Substitutions in a minibinder against a Bacillota phage tail assembly protein

The target was a phage tail assembly protein from Bacillota, possibly a single domain of it.

Target sequence: MPDADTTEVKHEVQIINPNNILHLSKPLRNGNEELIFDWDKITGYNLIACERAAKKKDPSIMVPSLSQSYQAMVAGLAANVRYDDICGMGARDFSAACLMAQNFLLGNAET

Starting binder: FPPNQRFRFDELVEEFGKDYPDYPNIPEVREFLRDAHGDLKDGGTISVEEMIAIIQVAVILFPN

Co-folded model of the target and the binder:
């Protein structure tokens, strides 16, 4: 009996939502092994403030929602994690967090 | 806060300083708060929602 029965149930009732939880390869400094994103708490005013901060660091940004610096700020806000701690994650984890923030910003909740 | 209360830049700085008393003295932090509040001269104000949103971002951007 291979894994067919687990596949059907797993996809329908998985408690892990990939658009709001990132399991880290290496724990944060505080020991947390995952980021939990609360995308619903983020307001347009938050995004405007993040844009100002990102453009201060890099004035060449033209499309903030495609900038990893901006995405990292949004991810940090959603997870209540310092921007420097997001940027200090391993590159794979950082890229994953940025991608999840990008998907939120572009309205693609499936990815 | 009352839902229609408005906040000047100096009031934004004061509110942030309640929980983070050393941060408003750091020039980079103060510049961020000014930029995020907007370049509204005397009489410029923001809503409580705008103020909360700015403070939430400031907390993740700067060391404490």
């Amino acid at each position: 009996m291979p894994d067919a029965d687990t596949t059907e149930v797993k996809h329908e009732v998985q408690i892990i939502n990939p658009n709001n939880i990132l399991h880290l390869s290496k724990p944060l400094r505080n020991g947390n092994e995952e980021l939990i994103f609360d995308w619903d708490k983020i307001t347009g005013y938050n995004l405007i403030a993040c844009e100002r901060a990102a453009k201060k660091k890099d004035p060449s940004i033209m499309v903030p929602s495609l900038s990893q610096s901006y995405q990292a700020m949004v991810a940090g806000l959603a997870a209540n994690v310092r921007y420097d701690d997001i940027c200090g994650m391993g590159a794979r984890d950082f890229s994953a967090a940025c991608l999840m923030a990008q998907n939120f910003l572009l309205g693609n909740a499936e990815t | 806060f009352p839902p229609n209360q408005r906040f000047r830049f100096d009031e934004l700085v004061e509110e942030f300083g309640k929980d983070y008393p050393d941060y408003p003295n750091i020039p980079e932090v103060r510049e961020f708060l000014r930029d995020a509040h907007g370049d509204l001269k005397d009489g410029g104000t923001i809503s409580v929602e705008e103020m909360i949103a700015i403070i939430q971002v400031a907390v993740i951007l700067f060391p404490n």

All structures and binding outcomes described here are computed predictions, untested by experiment.

The first candidate carried proline in place of the binder's Ala36 and lysine in place of Ile60, and it ranked far worse than the start. Ile60 had nestled against the target's Gly76, Leu77, Val81 and Arg82. Lysine kept the backbone hydrogen bond to Tyr83 but traded that packing for contact and a hydrogen bond with Asn80. Pro36 and Phe32 gained backbone hydrogen bonds to the target's Arg52. Either the lost hydrophobic packing or a proline within a helix could have been responsible.

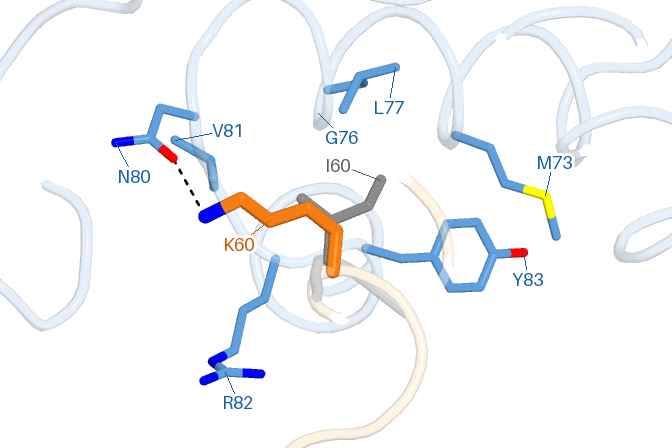
Lysine in place of Ile60 near the target's Leu77, Asn80 and Tyr83, with the old side chain gray, the new one orange and target residues blue. These views use one predicted model apiece and draw its polar contacts as dashes; the discussion ignores those that don't recur across predictions.

Tryptophan in place of Asp35, in the binder's second helix, ranked worse. The ring lay against the target's Arg52, but the earlier backbone hydrogen bond to that residue disappeared. An acid may suit this positively charged surface better.

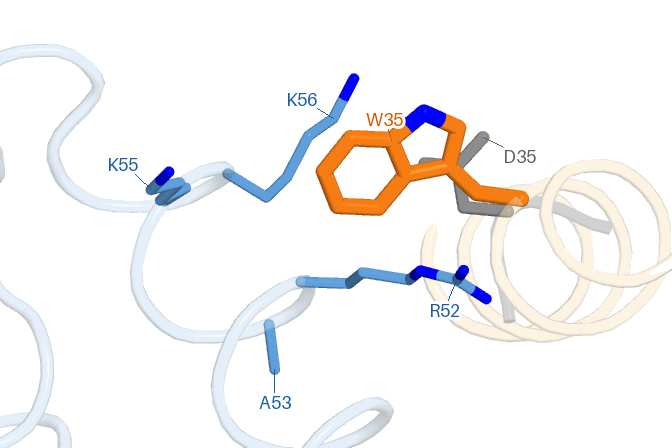
Tryptophan in place of Asp35, with the target's Arg52, Lys55 and Lys56.

With glutamine in place of Glu50 and glutamate in place of Ile52, both in the third helix, the binder was predicted to bind better. Gln50 rested on the target's Tyr45 as glutamate had, and position 52 made no lasting contact before or after, so the contacts did not explain the gain. Both substitutions were carried forward.

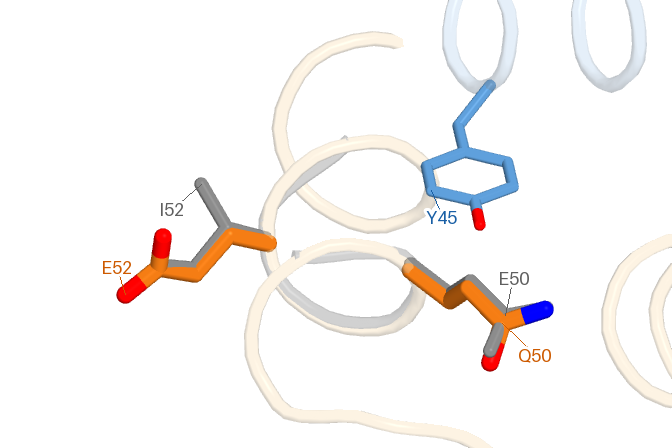
Glutamine in place of Glu50 and glutamate in place of Ile52, with the target's Tyr45.

Tyrosine in place of Asp35 ranked far worse than the new best design so far. The aspartate had only grazed the target's Arg52 and Lys56, and tyrosine grazed Arg52 alone. As with tryptophan, removing a negative charge near basic residues may have been the cost.

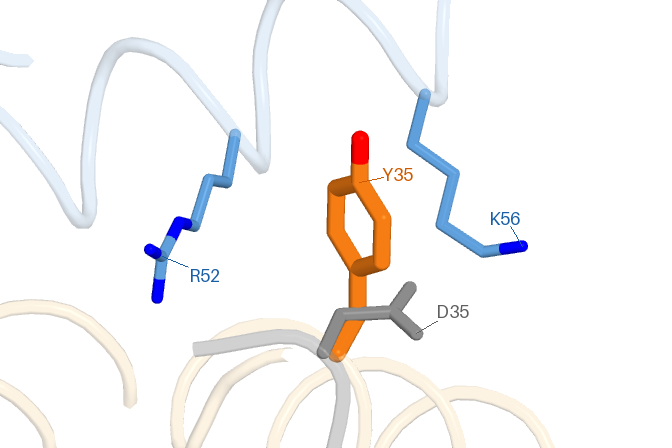
Tyrosine in place of Asp35, with the target's Arg52 and Lys56.

Glutamate in place of the binder's Gln56 ranked better and was kept. Both residues hydrogen-bonded to the target's Asn46. A carboxylate may accept that bond more strongly than an amide, although the contacts themselves showed no difference.

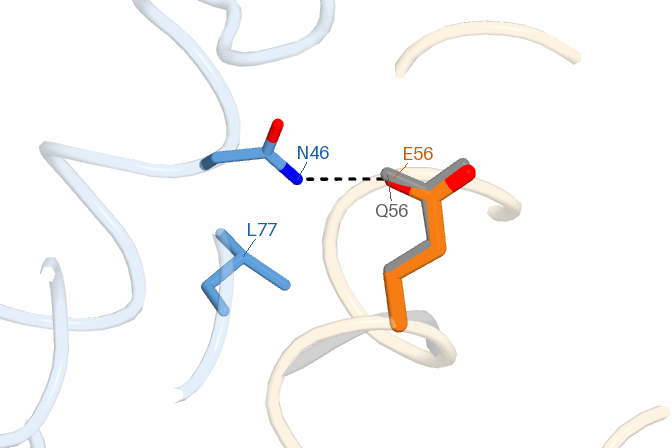
Glutamate in place of Gln56, with the target's Asn46 and Leu77.

A candidate with histidine in place of Asp35 and leucine in place of the binder's Ala53 ranked far worse and could not be placed reliably on the target. In the best design so far, Asp35 lay against the target's Arg52 and formed a salt bridge with Lys56. Ala53 sat against Tyr45 and Asn46, with a backbone hydrogen bond to the latter. Lost charge, crowding or both may have disrupted the fit.

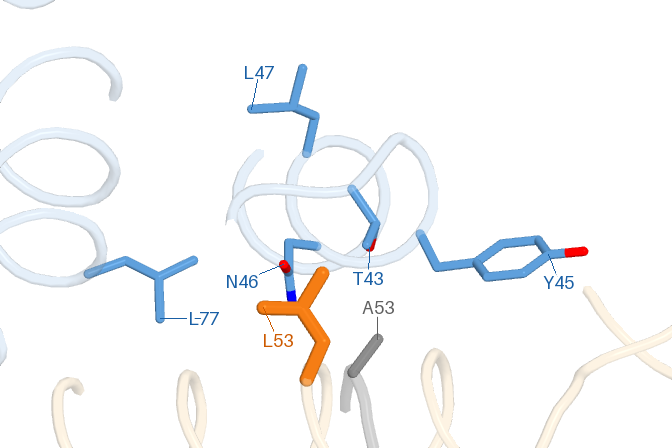
Leucine in place of Ala53, laid onto the earlier design's pose, with the target's Thr43, Tyr45 and Asn46.

Histidine in place of the binder's Ala53, with no other substitution, was predicted to bind far worse. Again no dependable binding arrangement emerged. The helix probably approached the target's Tyr45 and Asn46 too closely to admit a ring where a methyl group had been.

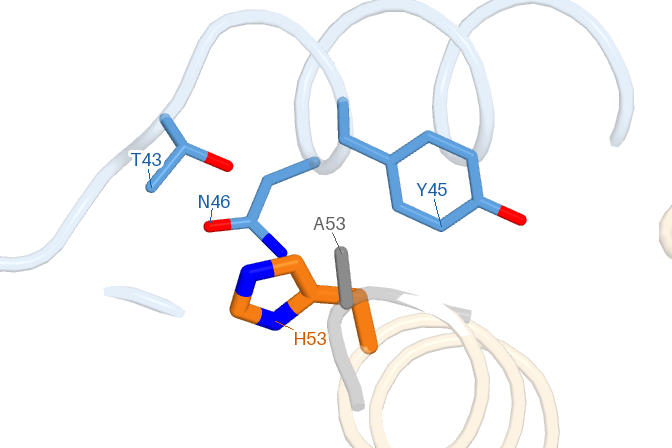
Histidine in place of Ala53, with the target's Thr43, Tyr45 and Asn46.

Combining lysine in place of Glu31 with isoleucine in place of Val57 gave a design that ranked far worse. Glu31 had formed a salt bridge with the target's Lys56, which the like-charged lysine hardly reached. Ile57 kept valine's contacts with the target's Asn46, Ala49 and Cys50 and added Leu77. The charge reversal seemed the likelier cause, but it was not tested alone.

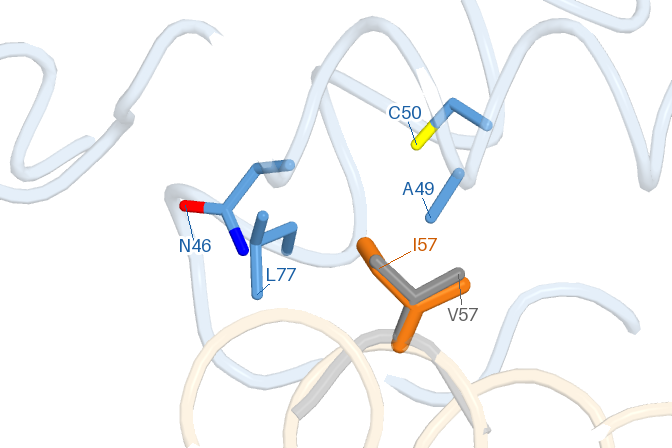
Isoleucine in place of Val57, with the target's Asn46, Ala49, Cys50 and Leu77.

Leucine in place of Glu31, together with tyrosine in place of Leu40, also ranked far worse. Tyr40 preserved leucine's packing against the target's Tyr45 and Ile48 and added a hydrogen bond to the Tyr45 backbone. Leu31, however, could not form the salt bridge with Lys56. That loss may have outweighed the new bond, or the larger ring may have fitted poorly.

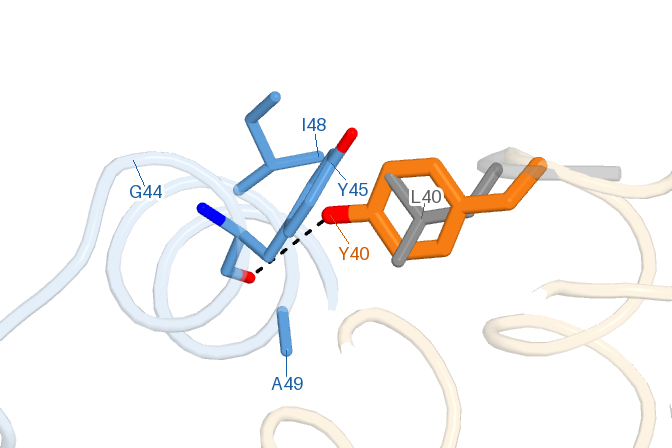
Tyrosine in place of Leu40, with the target's Tyr45, Ile48 and Ala49.

The binder was predicted to bind far worse with leucine in place of Glu49. Leucine still lay against the target's Tyr45, but elsewhere Asp35 lost its packing on Arg52, and Leu40 came away from Tyr45 and Ile48. This suggested that the substitution in the third helix had disturbed the seating of the second.

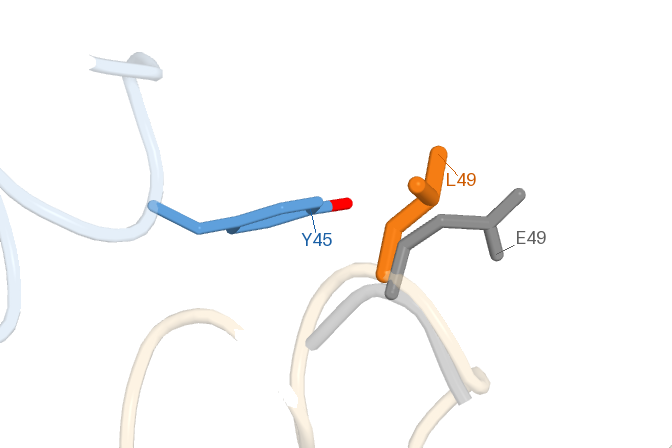
Leucine in place of Glu49, with the target's Tyr45.

Tryptophan in place of Asp39 and phenylalanine in place of Val57 together ranked far worse, leaving the binder's position on the target uncertain. Asp39 had formed a salt bridge with the target's Arg52, and Val57 had fitted against Asn46, Ala49 and Cys50. The pair removed a complementary charge and probably overfilled the valine's site.

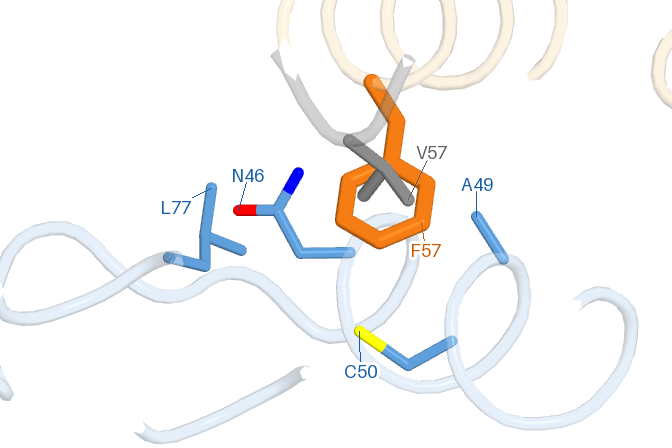
Phenylalanine in place of Val57, with the target's Asn46, Ala49, Cys50 and Leu77.

When leucine in place of Phe32 was paired with tyrosine in place of Leu40, the candidate ranked far worse. Phe32 had covered the target's Ala49 and Ala53, which the smaller leucine only brushed. Tyr40 this time held no steady contact, giving up Tyr45 and Ile48. Asp35 also lost its packing on Arg52, and Leu61 its contact with the target's Ala53, consistent with a general loosening.

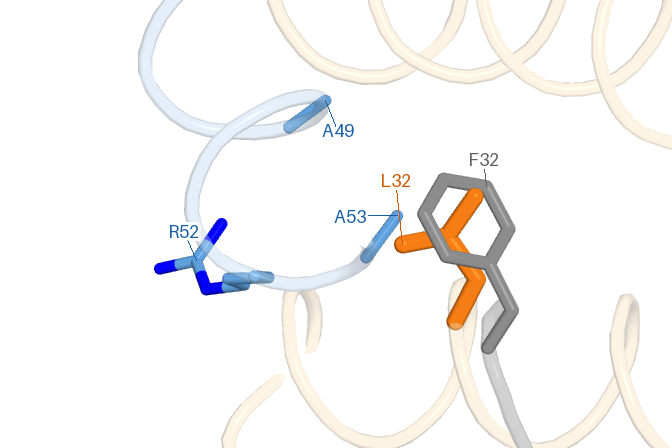
Leucine in place of Phe32, with the target's Ala49, Arg52 and Ala53.

Valine in place of Ala36 and valine in place of Pro63 produced a design that ranked better, and both were retained. Val36 pressed against the target's Ala49 and Arg52, which alanine had scarcely reached. In the binder's terminal loop, Val63 made a backbone hydrogen bond to the target's Arg82, where proline had made only glancing contact. Either gain may have offset the loss of Leu61's contact with the target's Ala53.

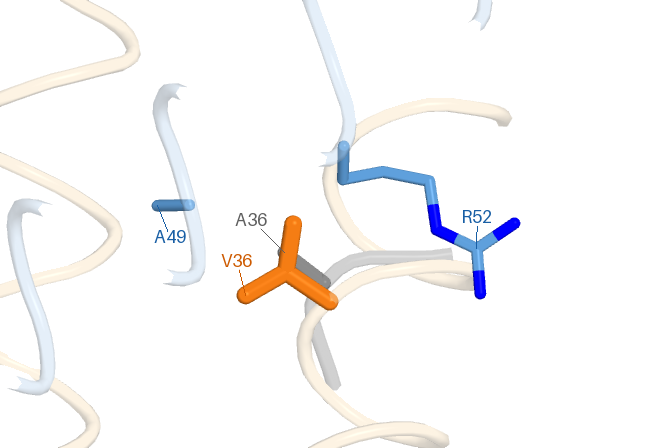
Valine in place of Ala36, with the target's Ala49 and Arg52.

Against this design, leucine in place of Phe32 with tyrosine in place of Val63 was predicted to bind far worse. Leu32 now packed against the target's Ala49, Arg52 and Ala53, but Tyr63 lost the backbone hydrogen bond to Arg82. Ile60 came away from the target's Gly76 and Arg82, and Leu40 from Tyr45. Meanwhile Leu61 gained Gly76 and a backbone bond to Tyr83, and Asp39 packed against Arg52. The binder appeared to have shifted, though neither substitution could be singled out.

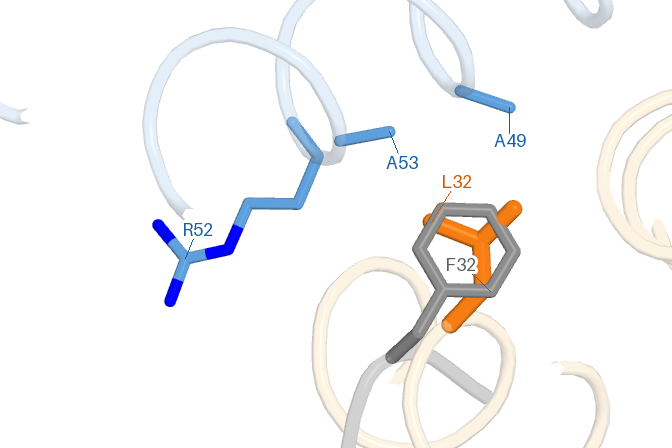
Leucine in place of Phe32, shown with the target's Ala49, Arg52 and Ala53.

A far worse ranking followed from valine in place of the binder's Ala53 and arginine in place of Leu61, and the complex had no trustworthy geometry. Valine added bulk at the close approach to the target's Tyr45 and Asn46, as leucine and histidine had. Arginine put a charge where Leu61 had met the target's hydrophobic Met73 and Tyr83. Either could have unseated the helix.

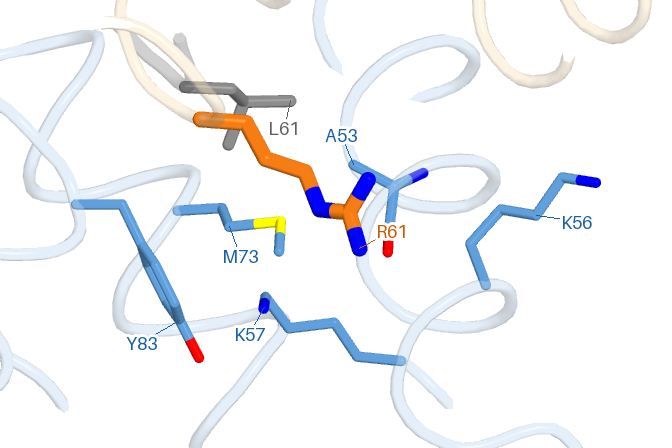
Arginine in place of Leu61, with the target's Lys56, Met73 and Tyr83.

Arginine in place of Glu49 and leucine in place of Gln50 ranked far worse. Both original residues had rested on the target's Tyr45, but of the new pair only Leu50 did. The binder's Ala53 lost its packing on Asn46 and Asp35 its packing on Arg52, while Asp39 gained packing there. As in the earlier replacement of Glu49, the effects spread well beyond the substituted site.

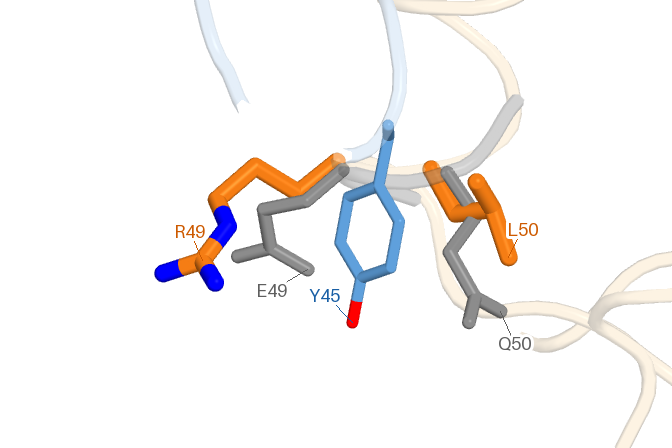
Arginine in place of Glu49 and leucine in place of Gln50, with the target's Tyr45.

With threonine in place of Asp39 and glutamine in place of Leu40, the design was predicted to bind far worse. Thr39 touched the target's Arg52 but could not keep the salt bridge, and Gln40 retained Ile48 while losing Tyr45. Asp35 formed its own salt bridge with Arg52, which apparently did not compensate.

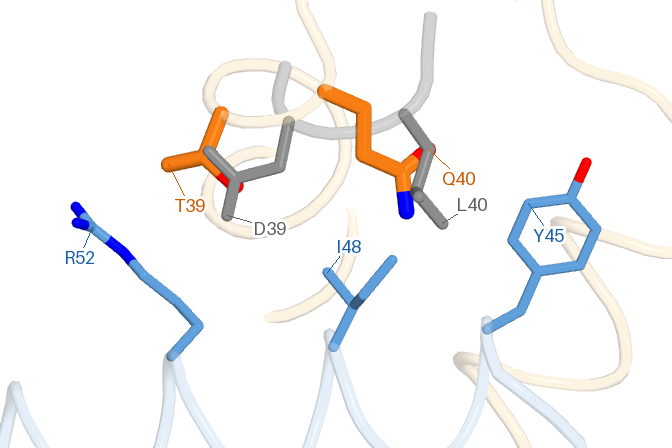
Threonine in place of Asp39 and glutamine in place of Leu40, with the target's Tyr45, Ile48 and Arg52.

The best design overall carried Val36, Gln50, Glu52, Glu56 and Val63. It ranked far better than the start, and its interface was predicted with confidence.

Final binder: FPPNQRFRFDELVEEFGKDYPDYPNIPEVREFLRDVHGDLKDGGTISVEQMEAIIEVAVILFVN

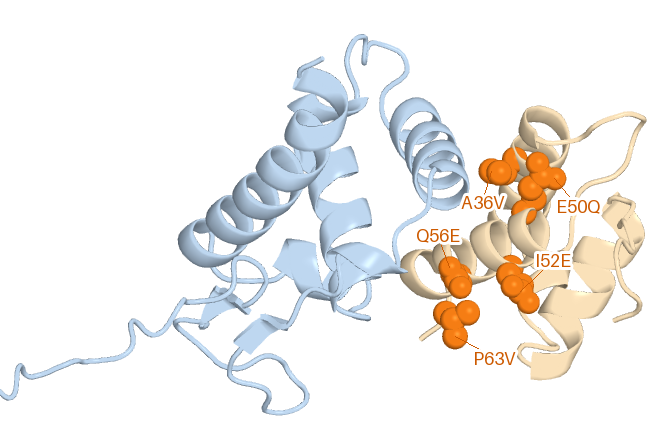
The final complex, with the target pale blue, the binder pale orange and side chains that differ from the start as orange spheres.

The predictions favored a binder with closely fitted hydrophobic residues. In the second helix, these were Phe32 over the target's Ala49 and Ala53, Val36 against Ala49 and Arg52, and Leu40 against Tyr45 and Ile48. In the third, they were a small Ala53 at the target's Tyr45 and Asn46, Val57 beside Cys50, Ile60 against the stretch from Gly76 to Tyr83, and Leu61 against Met73 and Tyr83.

Around this core, the predictions favored acidic residues at binder positions 31, 35 and 39, facing the target's Lys56 and Arg52. They also favored Glu49 and Gln50 against Tyr45, Glu56 hydrogen-bonded to Asn46, and backbone bonds from Ile60 to Tyr83 and from Val63 to Arg82. The features to avoid were added bulk at binder position 53, aromatic residues at 35 and replacement of Glu49. Less certainly, because they were tested only in pairs, the predictions also disfavored losing the acids at 31 or 39, leucine at 32, tyrosine or glutamine at 40, larger residues at 57 and positive charges at 60 or 61.